An arginine on a strand of SsrA-binding protein from Candidatus Paceibacterota offers a positive charge beside a nonpolar patch of phenylalanine and isoleucine. This protein is the target of a helical, 82-residue minibinder. All structures and binding effects described here come from computation, not measurement.

The target sequence is: MLLIQNRRARFEYELGDSYVAGVVLEGHEVKSLRLKHGSLVGSFVRVTDGEAFLINAQISPYSFANNPDHDPRRTRKLLLSKQEIRDIAQSVLIKNQTLVPLAFLLEHNKIKLKFALAVGRKKGDKRKYLRERAEKRDREAEIS

The binder starts as: EPKIPQEAIERFQKAVRKTAKVLLEAVKAGQISKEQALKTIYYDIRKFLRRQGVKKPTPQQVQNIIKSDKRLYELMQELEAQ

Here is the predicted structure of the unmutated complex.
Amino acid sequence: MLLIQNRRARFEYELGDSYVAGVVLEGHEVKSLRLKHGSLVGSFVRVTDGEAFLINAQISPYSFANNPDHDPRRTRKLLLSKQEIRDIAQSVLIKNQTLVPLAFLLEHNKIKLKFALAVGRKKGDKRKYLRERAEKRDREAEIS
Amino acid sequence: EPKIPQEAIERFQKAVRKTAKVLLEAVKAGQISKEQALKTIYYDIRKFLRRQGVKKPTPQQVQNIIKSDKRLYELMQELEAQ
Repeated sequence: MLLIQNRRARFEYELGDSYVAGVVLEGHEVKSLRLKHGSLVGSFVRVTDGEAFLINAQISPYSFANNPDHDPRRTRKLLLSKQEIRDIAQSVLIKNQTLVPLAFLLEHNKIKLKFALAVGRKKGDKRKYLRERAEKRDREAEIS
Repeated sequence: EPKIPQEAIERFQKAVRKTAKVLLEAVKAGQISKEQALKTIYYDIRKFLRRQGVKKPTPQQVQNIIKSDKRLYELMQELEAQ
């Protein structure tokens, strides 16, 4: 089940291989995400020293009275296998790519993060991408 | 005022060093502001103190956690200098 989607990711980036990770969350953050109260805009994944982190993702406060000192953009640890972390780190280094969060998902009552290797799009490539999407929609409308 | 076990402090300091390091790297890469990086680290320290029974963590108590670990202190100084 999709909870939060980074809608601009495919526009901003050319996306490569994707991964799904667990996320270390506080109980109130789980409640907020189940209500779809958050944003992945401007967030990143980074790997350092064999661990992966979700940086600058926003999870809105669930309860104002219980979270007077809350940081909605706190850094959160991601849960991946050691092999996955090594593979991701090597791909980032070799391909000079970034890691872009795509979605928070609810799978078997657990919140997961989908993210991908990504390269930023140039302005010309963005216009081409948008034109191709518009042409695809026009073709589909003619057939139906 | 509760007395916090030294082992709990050391386990927390080990964890928050990793957070501080990744945030310093992210600030240097332009992915996050220094202000947000510091806010997140201070939040983690205050949360630790509250979980240990400190009702209203003071800035001095936060600084004591930072200063009692040489590596964490160095990371925080470098982050402040960004």

The binder's first helix and the following loop lie against the target's strands, around that arginine, R46. Its second helix faces target loops bearing E26, D69 and D71. Every substitution is made in the binder, on the best version so far, called the working design.

The first design combines L23→Q and E25→R in the first helix. L23 grazes target I55 and T75, and E25 hydrogen-bonds to target T48. Would one anticipate lower predicted affinity than with the working design? Yes, much lower. Q23 hydrogen-bonds to T75, but R25 merely rests against T48, and binder V22 loses contact with target R46. A positive charge near that arginine may be unwelcome, though either substitution could be responsible.

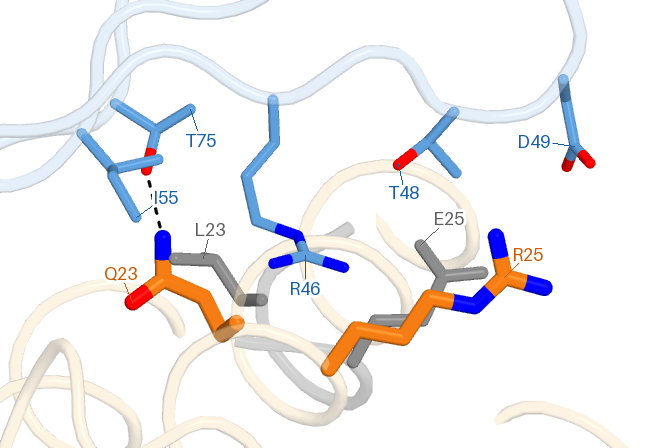
Binder L23→Q and E25→R are shown near target R46, T48, I55 and T75, with old side chains gray, new ones orange and target residues blue. Each close-up shows one of several predicted models, with close polar atoms joined by dashes; the description keeps to bonds found in a majority of the models.

E25→K alone replaces the same hydrogen-bond partner of target T48. Is this design predicted to bind worse than the working design? Yes, far worse. No reliable bound arrangement emerges, so lysine's contacts are unknown. The position plausibly needs an acid that can accept a hydrogen bond and complement target R46.

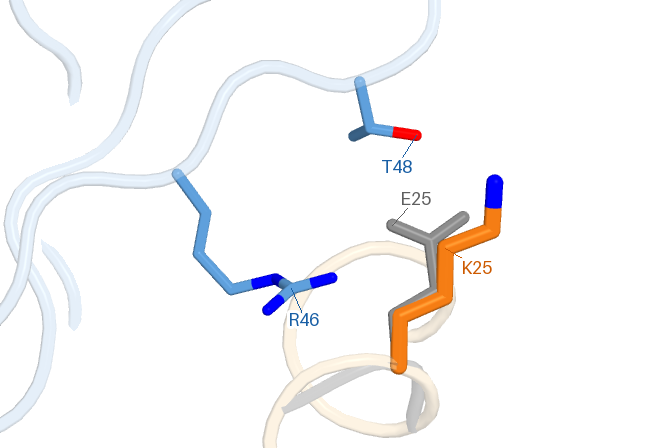
Binder E25→K is laid onto the earlier design's pose beside target R46 and T48.

A26→Q lengthens a first-helix residue that only brushes target R46 and I55. In what direction, if any, would predicted binding move? Sharply downward. The binder finds no convincing placement. Alanine's light contact may mean that there is little room here.

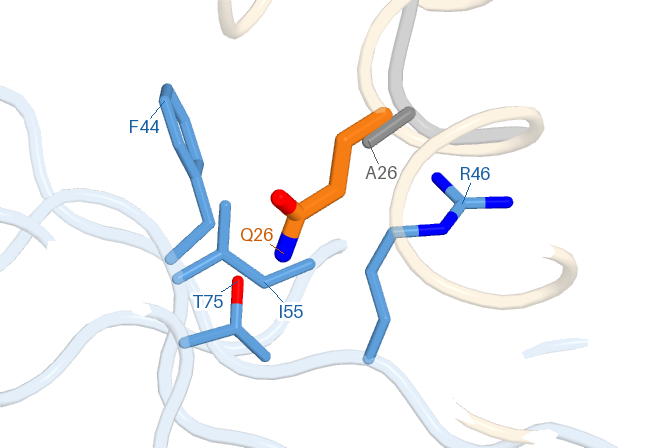
Binder A26→Q is laid onto the earlier design's pose near target F44, R46 and I55.

A26→I puts a branched, nonpolar side chain at that same spot by target R46 and I55. Would one anticipate poorer computed binding than with the working design? Yes, far poorer, again with no trustworthy model of the complex. Since polar and nonpolar replacements fare alike, size is the likelier problem.

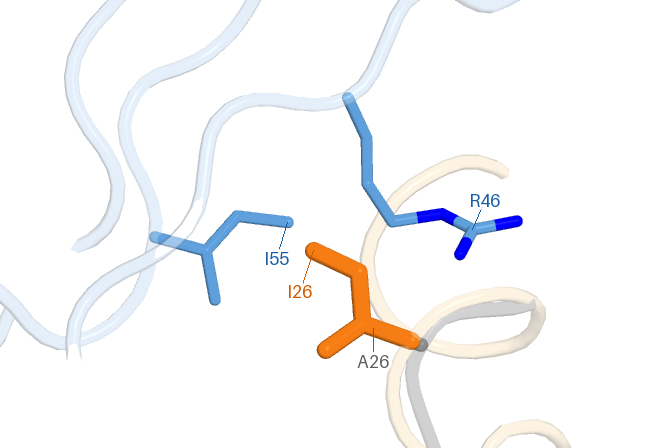
Binder A26→I is laid onto the earlier design's pose beside target R46 and I55.

The next design pairs A29→G, in the first helix, with Q31→M, in the loop. A29 skims target R46, while Q31 hydrogen-bonds to it and lies against target F44. Is predicted binding worse? Yes, it is worse. M31 keeps the F44 contact but loses the hydrogen bond, and G29 makes no lasting contact. The missing bond or glycine's tendency to loosen a helix could explain the drop.

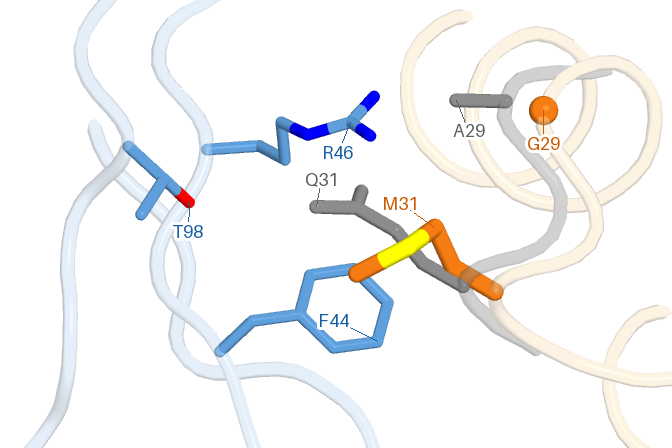
Binder A29→G and Q31→M are shown near target F44, R46 and T98.

A26→L and Q31→N enlarge the alanine near target R46 and I55 and shorten the glutamine that meets target F44 and R46. Which way, if either, would modelled binding go? Far downward, and no dependable pose is found. Leucine may crowd the site, and asparagine may fall short of the arginine, but their effects cannot be separated.

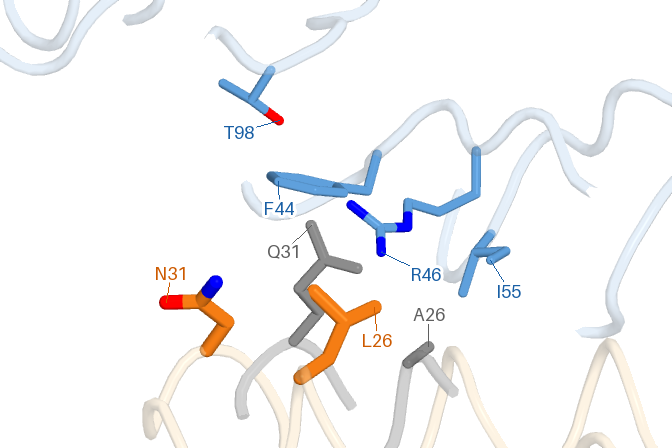
Binder A26→L and Q31→N are shown with target F44, R46 and I55.

L23→I comes with Q36→P. L23 lightly touches target I55 and T75, and Q36, in the second helix, hydrogen-bonds to target D71. Would this design be expected to bind less well? Yes, it is predicted to bind more weakly. I23 settles against I55, but P36 has no stable partner. Proline cannot donate a hydrogen bond and can distort a helix, making it the likelier, though unproven, cause.

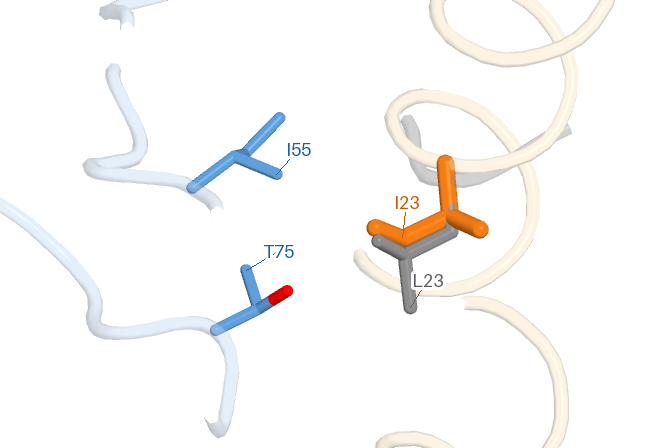
Binder L23→I is shown beside target I55 and T75.

T40→N alters a second-helix residue that rests on target R74 and hydrogen-bonds to the backbone of target T75, while its own backbone bonds to target D71. Is the design predicted to bind worse than the working design? No, better. N40 stays against R74 and hydrogen-bonds to D71, T75 and the backbones of target R73 and T75. An amide both donates and accepts hydrogen bonds, which seems to suit this polar loop in this setting. The working design now carries N40.

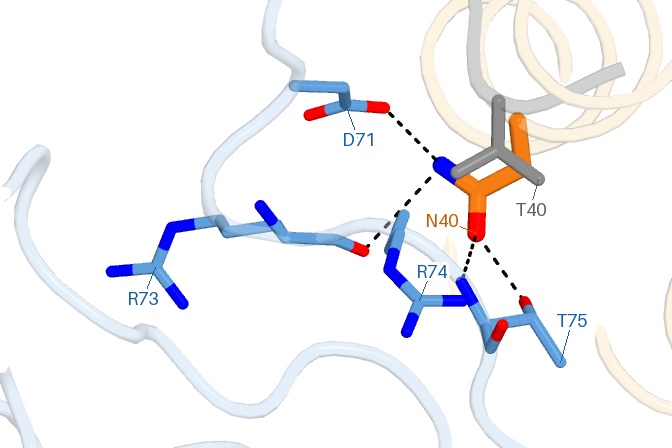
Binder T40→N is shown with target D71, R73, R74 and T75.

T19→I changes a first-helix residue lying against target T75, and Q36→R replaces the glutamine bonded to target D71. In what direction, if any, would predicted binding move? Upward. I19 touches target F53 as well as T75. R36 forms a salt bridge with D71, although it also lies against the like-charged target R73. Added nonpolar contact and charge pairing could each help, and both substitutions join the working design.

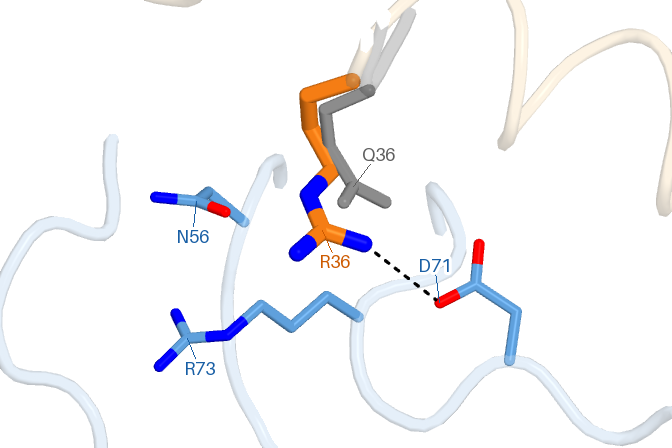
Binder Q36→R is shown near target N56, D71 and R73.

L23→F enlarges a leucine that now sits against target I55. Would one anticipate lower predicted affinity than with the working design? No, comparable binding is predicted. F23 keeps the I55 contact, while binder V22 loses its own and binder I19 leaves target T75. The ring seems to be accommodated without a net benefit, so L23 stays.

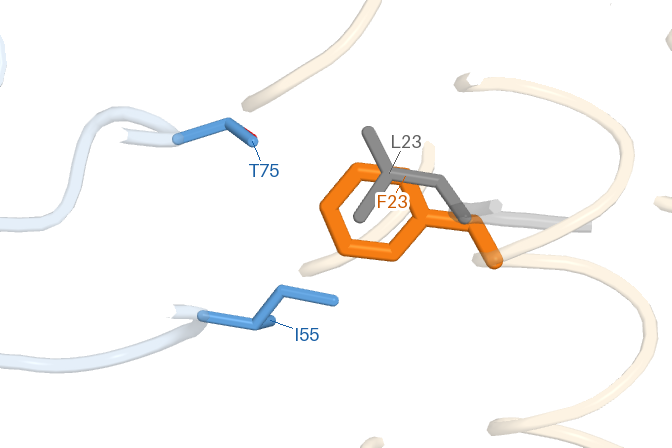
Binder L23→F is shown beside target I55 and T75.

E25→D is paired with Q31→H. In the working design, E25 makes a salt bridge with target R46 and a hydrogen bond to target T48, while Q31 meets target F44 and bonds to the same arginine. Is predicted binding worse? Yes, much worse. H31 preserves glutamine's contacts, but D25 hardly reaches the arginine and loses T48, and binder V22 slips off T48 and target F53. Glutamate's length probably matters along with its charge, though histidine may share the blame.

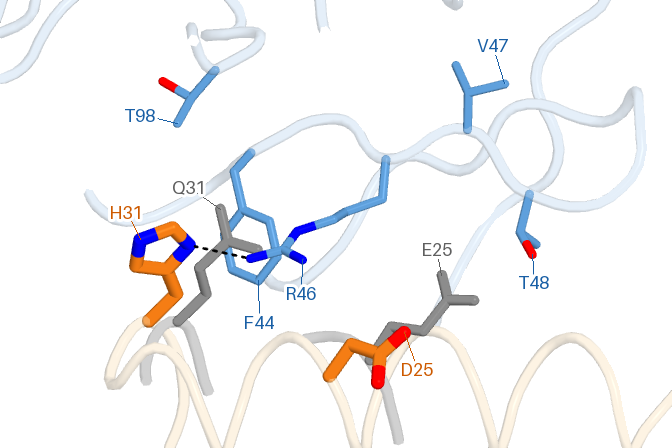
Binder E25→D and Q31→H are shown near target F44, R46 and T48.

V22→Y replaces a first-helix valine nestled among target R46, T48, F53 and I55. Where, if anywhere, would computed binding shift? Steeply downward. No credible bound structure results. A space that fits valine is probably too tight for a tyrosine ring.

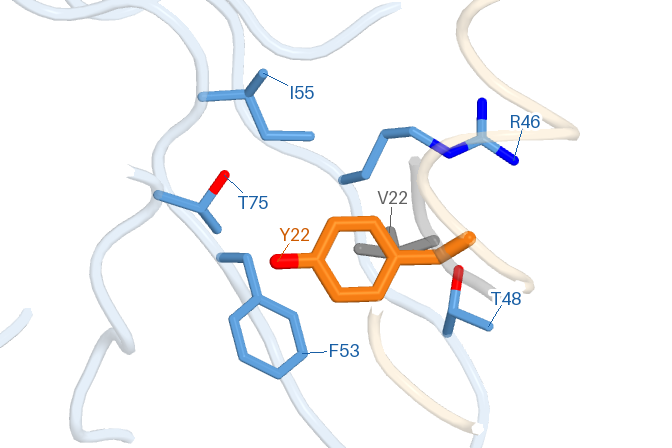
Binder V22→Y is shown with target R46, T48, F53 and I55.

N40→T restores the original threonine, alongside A81→S in the fourth helix. N40 has its hydrogen bonds to target D71, R73 and T75 and rests on R74, whereas A81 has no steady partner. Would one anticipate poorer modelled binding than with the working design? No, better binding is predicted. T40 bonds only to D71, and S81 stays clear of the target. Binder K47 gains a hydrogen bond to target H70, and binder R36 moves away from target R73.

Easing that repulsion might help, and would explain why threonine fares differently now that R36 is present. Still, the contacts do not settle the matter, and S81 may contribute. Both substitutions are carried forward.

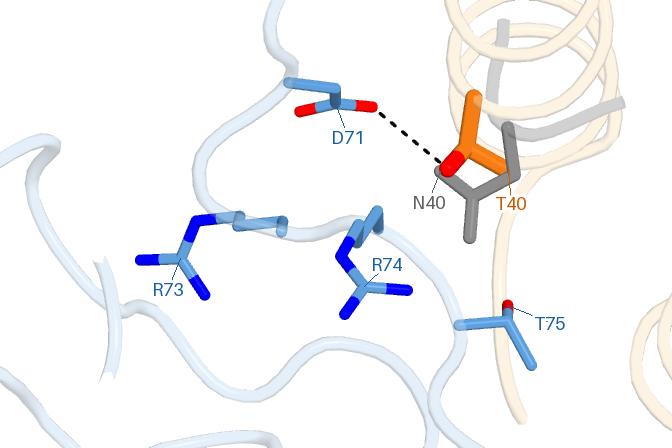
Binder N40→T is shown with target D71, R73, R74 and T75.

A26→E accompanies Y43→L. A26 now touches target F44, and Y43, in the second helix, lies along target D69, H70 and D71. Is this design predicted to bind worse? Yes, far worse. Binder E26 touches F44 and forms a salt bridge with target R46, but binder Q31 loses its hydrogen bond to that arginine, and binder E25 loses its bond to target T48. L43 no longer reaches H70. The new salt bridge may come at the cost of displacing its neighbors, and losing the aromatic ring may also hurt.

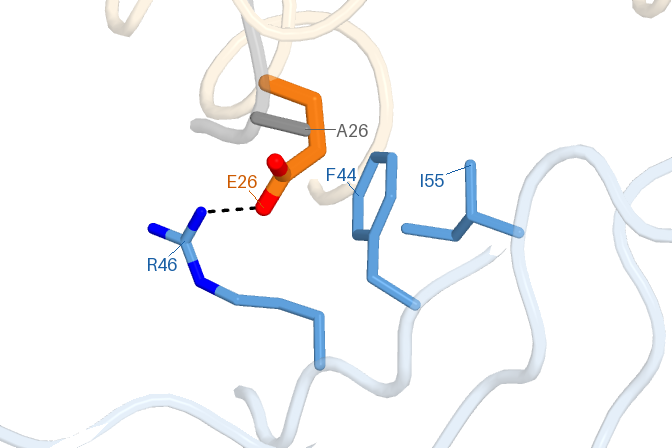
Binder A26→E is shown near target F44, R46 and I55.

K47→Q and R50→I remove positive charges from the second helix. K47 pairs with target E26 and hydrogen-bonds to target H70, close to the like-charged target R74. R50 lies against target P68 and pairs with target D69. In what direction, if any, would predicted binding move? Strongly downward. Q47 only grazes target N67 and D69, I50 holds no contact, and binder R51 also loses its salt bridge to target E26. These acidic loops appear to need basic partners, though neither substitution is tested alone.

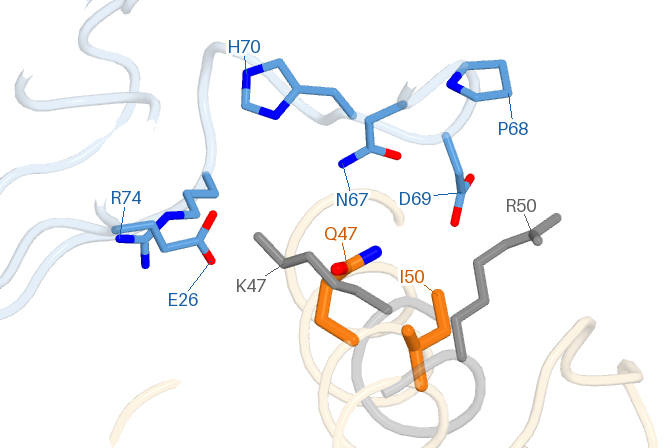
Binder K47→Q and R50→I are shown near target E26, P68, D69, H70 and R74.

A26→M gives the alanine beside target F44 a long, flexible, nonpolar side chain. Would this design be expected to bind less well than the working design? Yes, its predicted binding is far weaker. M26 touches target F44, R46 and I55, but farther along the helix binder K21 loses its salt bridge to target D49, and binder K18 sits less closely against target E51. The extra bulk probably shifts the helix, consistent with every larger residue tried here.

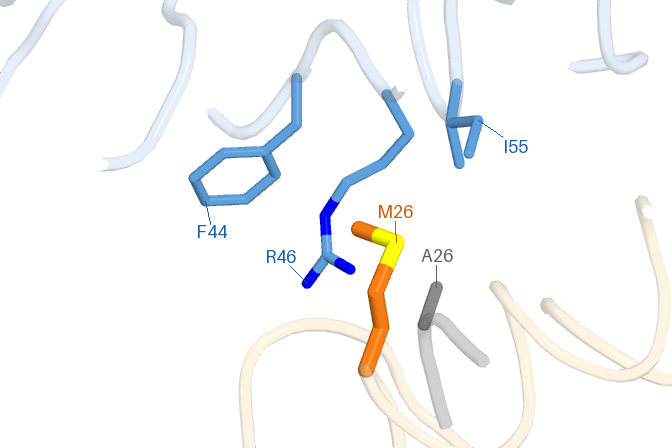
Binder A26→M is shown with target F44, R46 and I55.

The best design overall differs from the start by T19→I, Q36→R and A81→S. It is predicted to bind far better, with a confidently modelled interface.

Its sequence is: EPKIPQEAIERFQKAVRKIAKVLLEAVKAGQISKERALKTIYYDIRKFLRRQGVKKPTPQQVQNIIKSDKRLYELMQELESQ

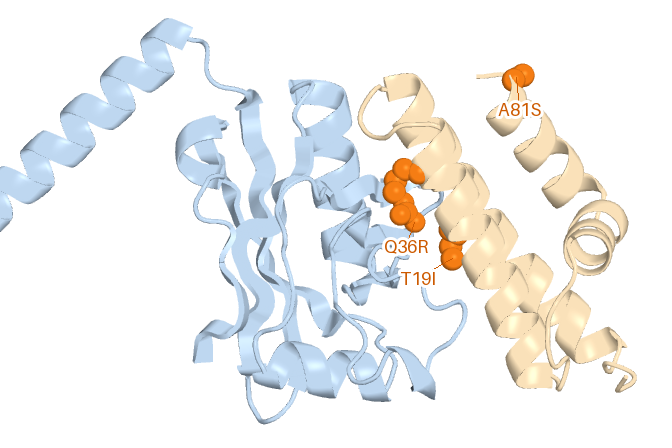
The whole final complex is shown with the target pale blue, the binder pale orange and the side chains that differ from the start as orange spheres.

Against the target's strands, the predictions favor compact nonpolar residues with well-placed polar neighbors. Binder V22 and A26 fit best as they are, while position 23 accepts leucine or phenylalanine. Glutamate at 25 reaches both target R46 and T48, and glutamine at 31 meets that arginine and target F44. Isoleucine at 19 belongs to a favorable pair of substitutions. Binder K18 and K21 pair with target E51 and D49, although neither is varied.

Against the target's loops, the predictions favor positive charge, with binder R36 facing target D71, binder R46 and R50 facing target D69, and binder K47 and R51 facing target E26. Binder Y43 lies along the D69 to D71 stretch, and position 40 takes a small hydrogen-bonding residue, with the choice of threonine or asparagine apparently depending on the rest of the design.

The predictions argue against tyrosine at binder position 22, anything larger than alanine at 26, and a positive charge at 25. On the less certain evidence of paired substitutions, they also discourage shortening the acid at 25, placing glycine at 29 or proline at 36, and stripping the second helix of its tyrosine or its basic residues.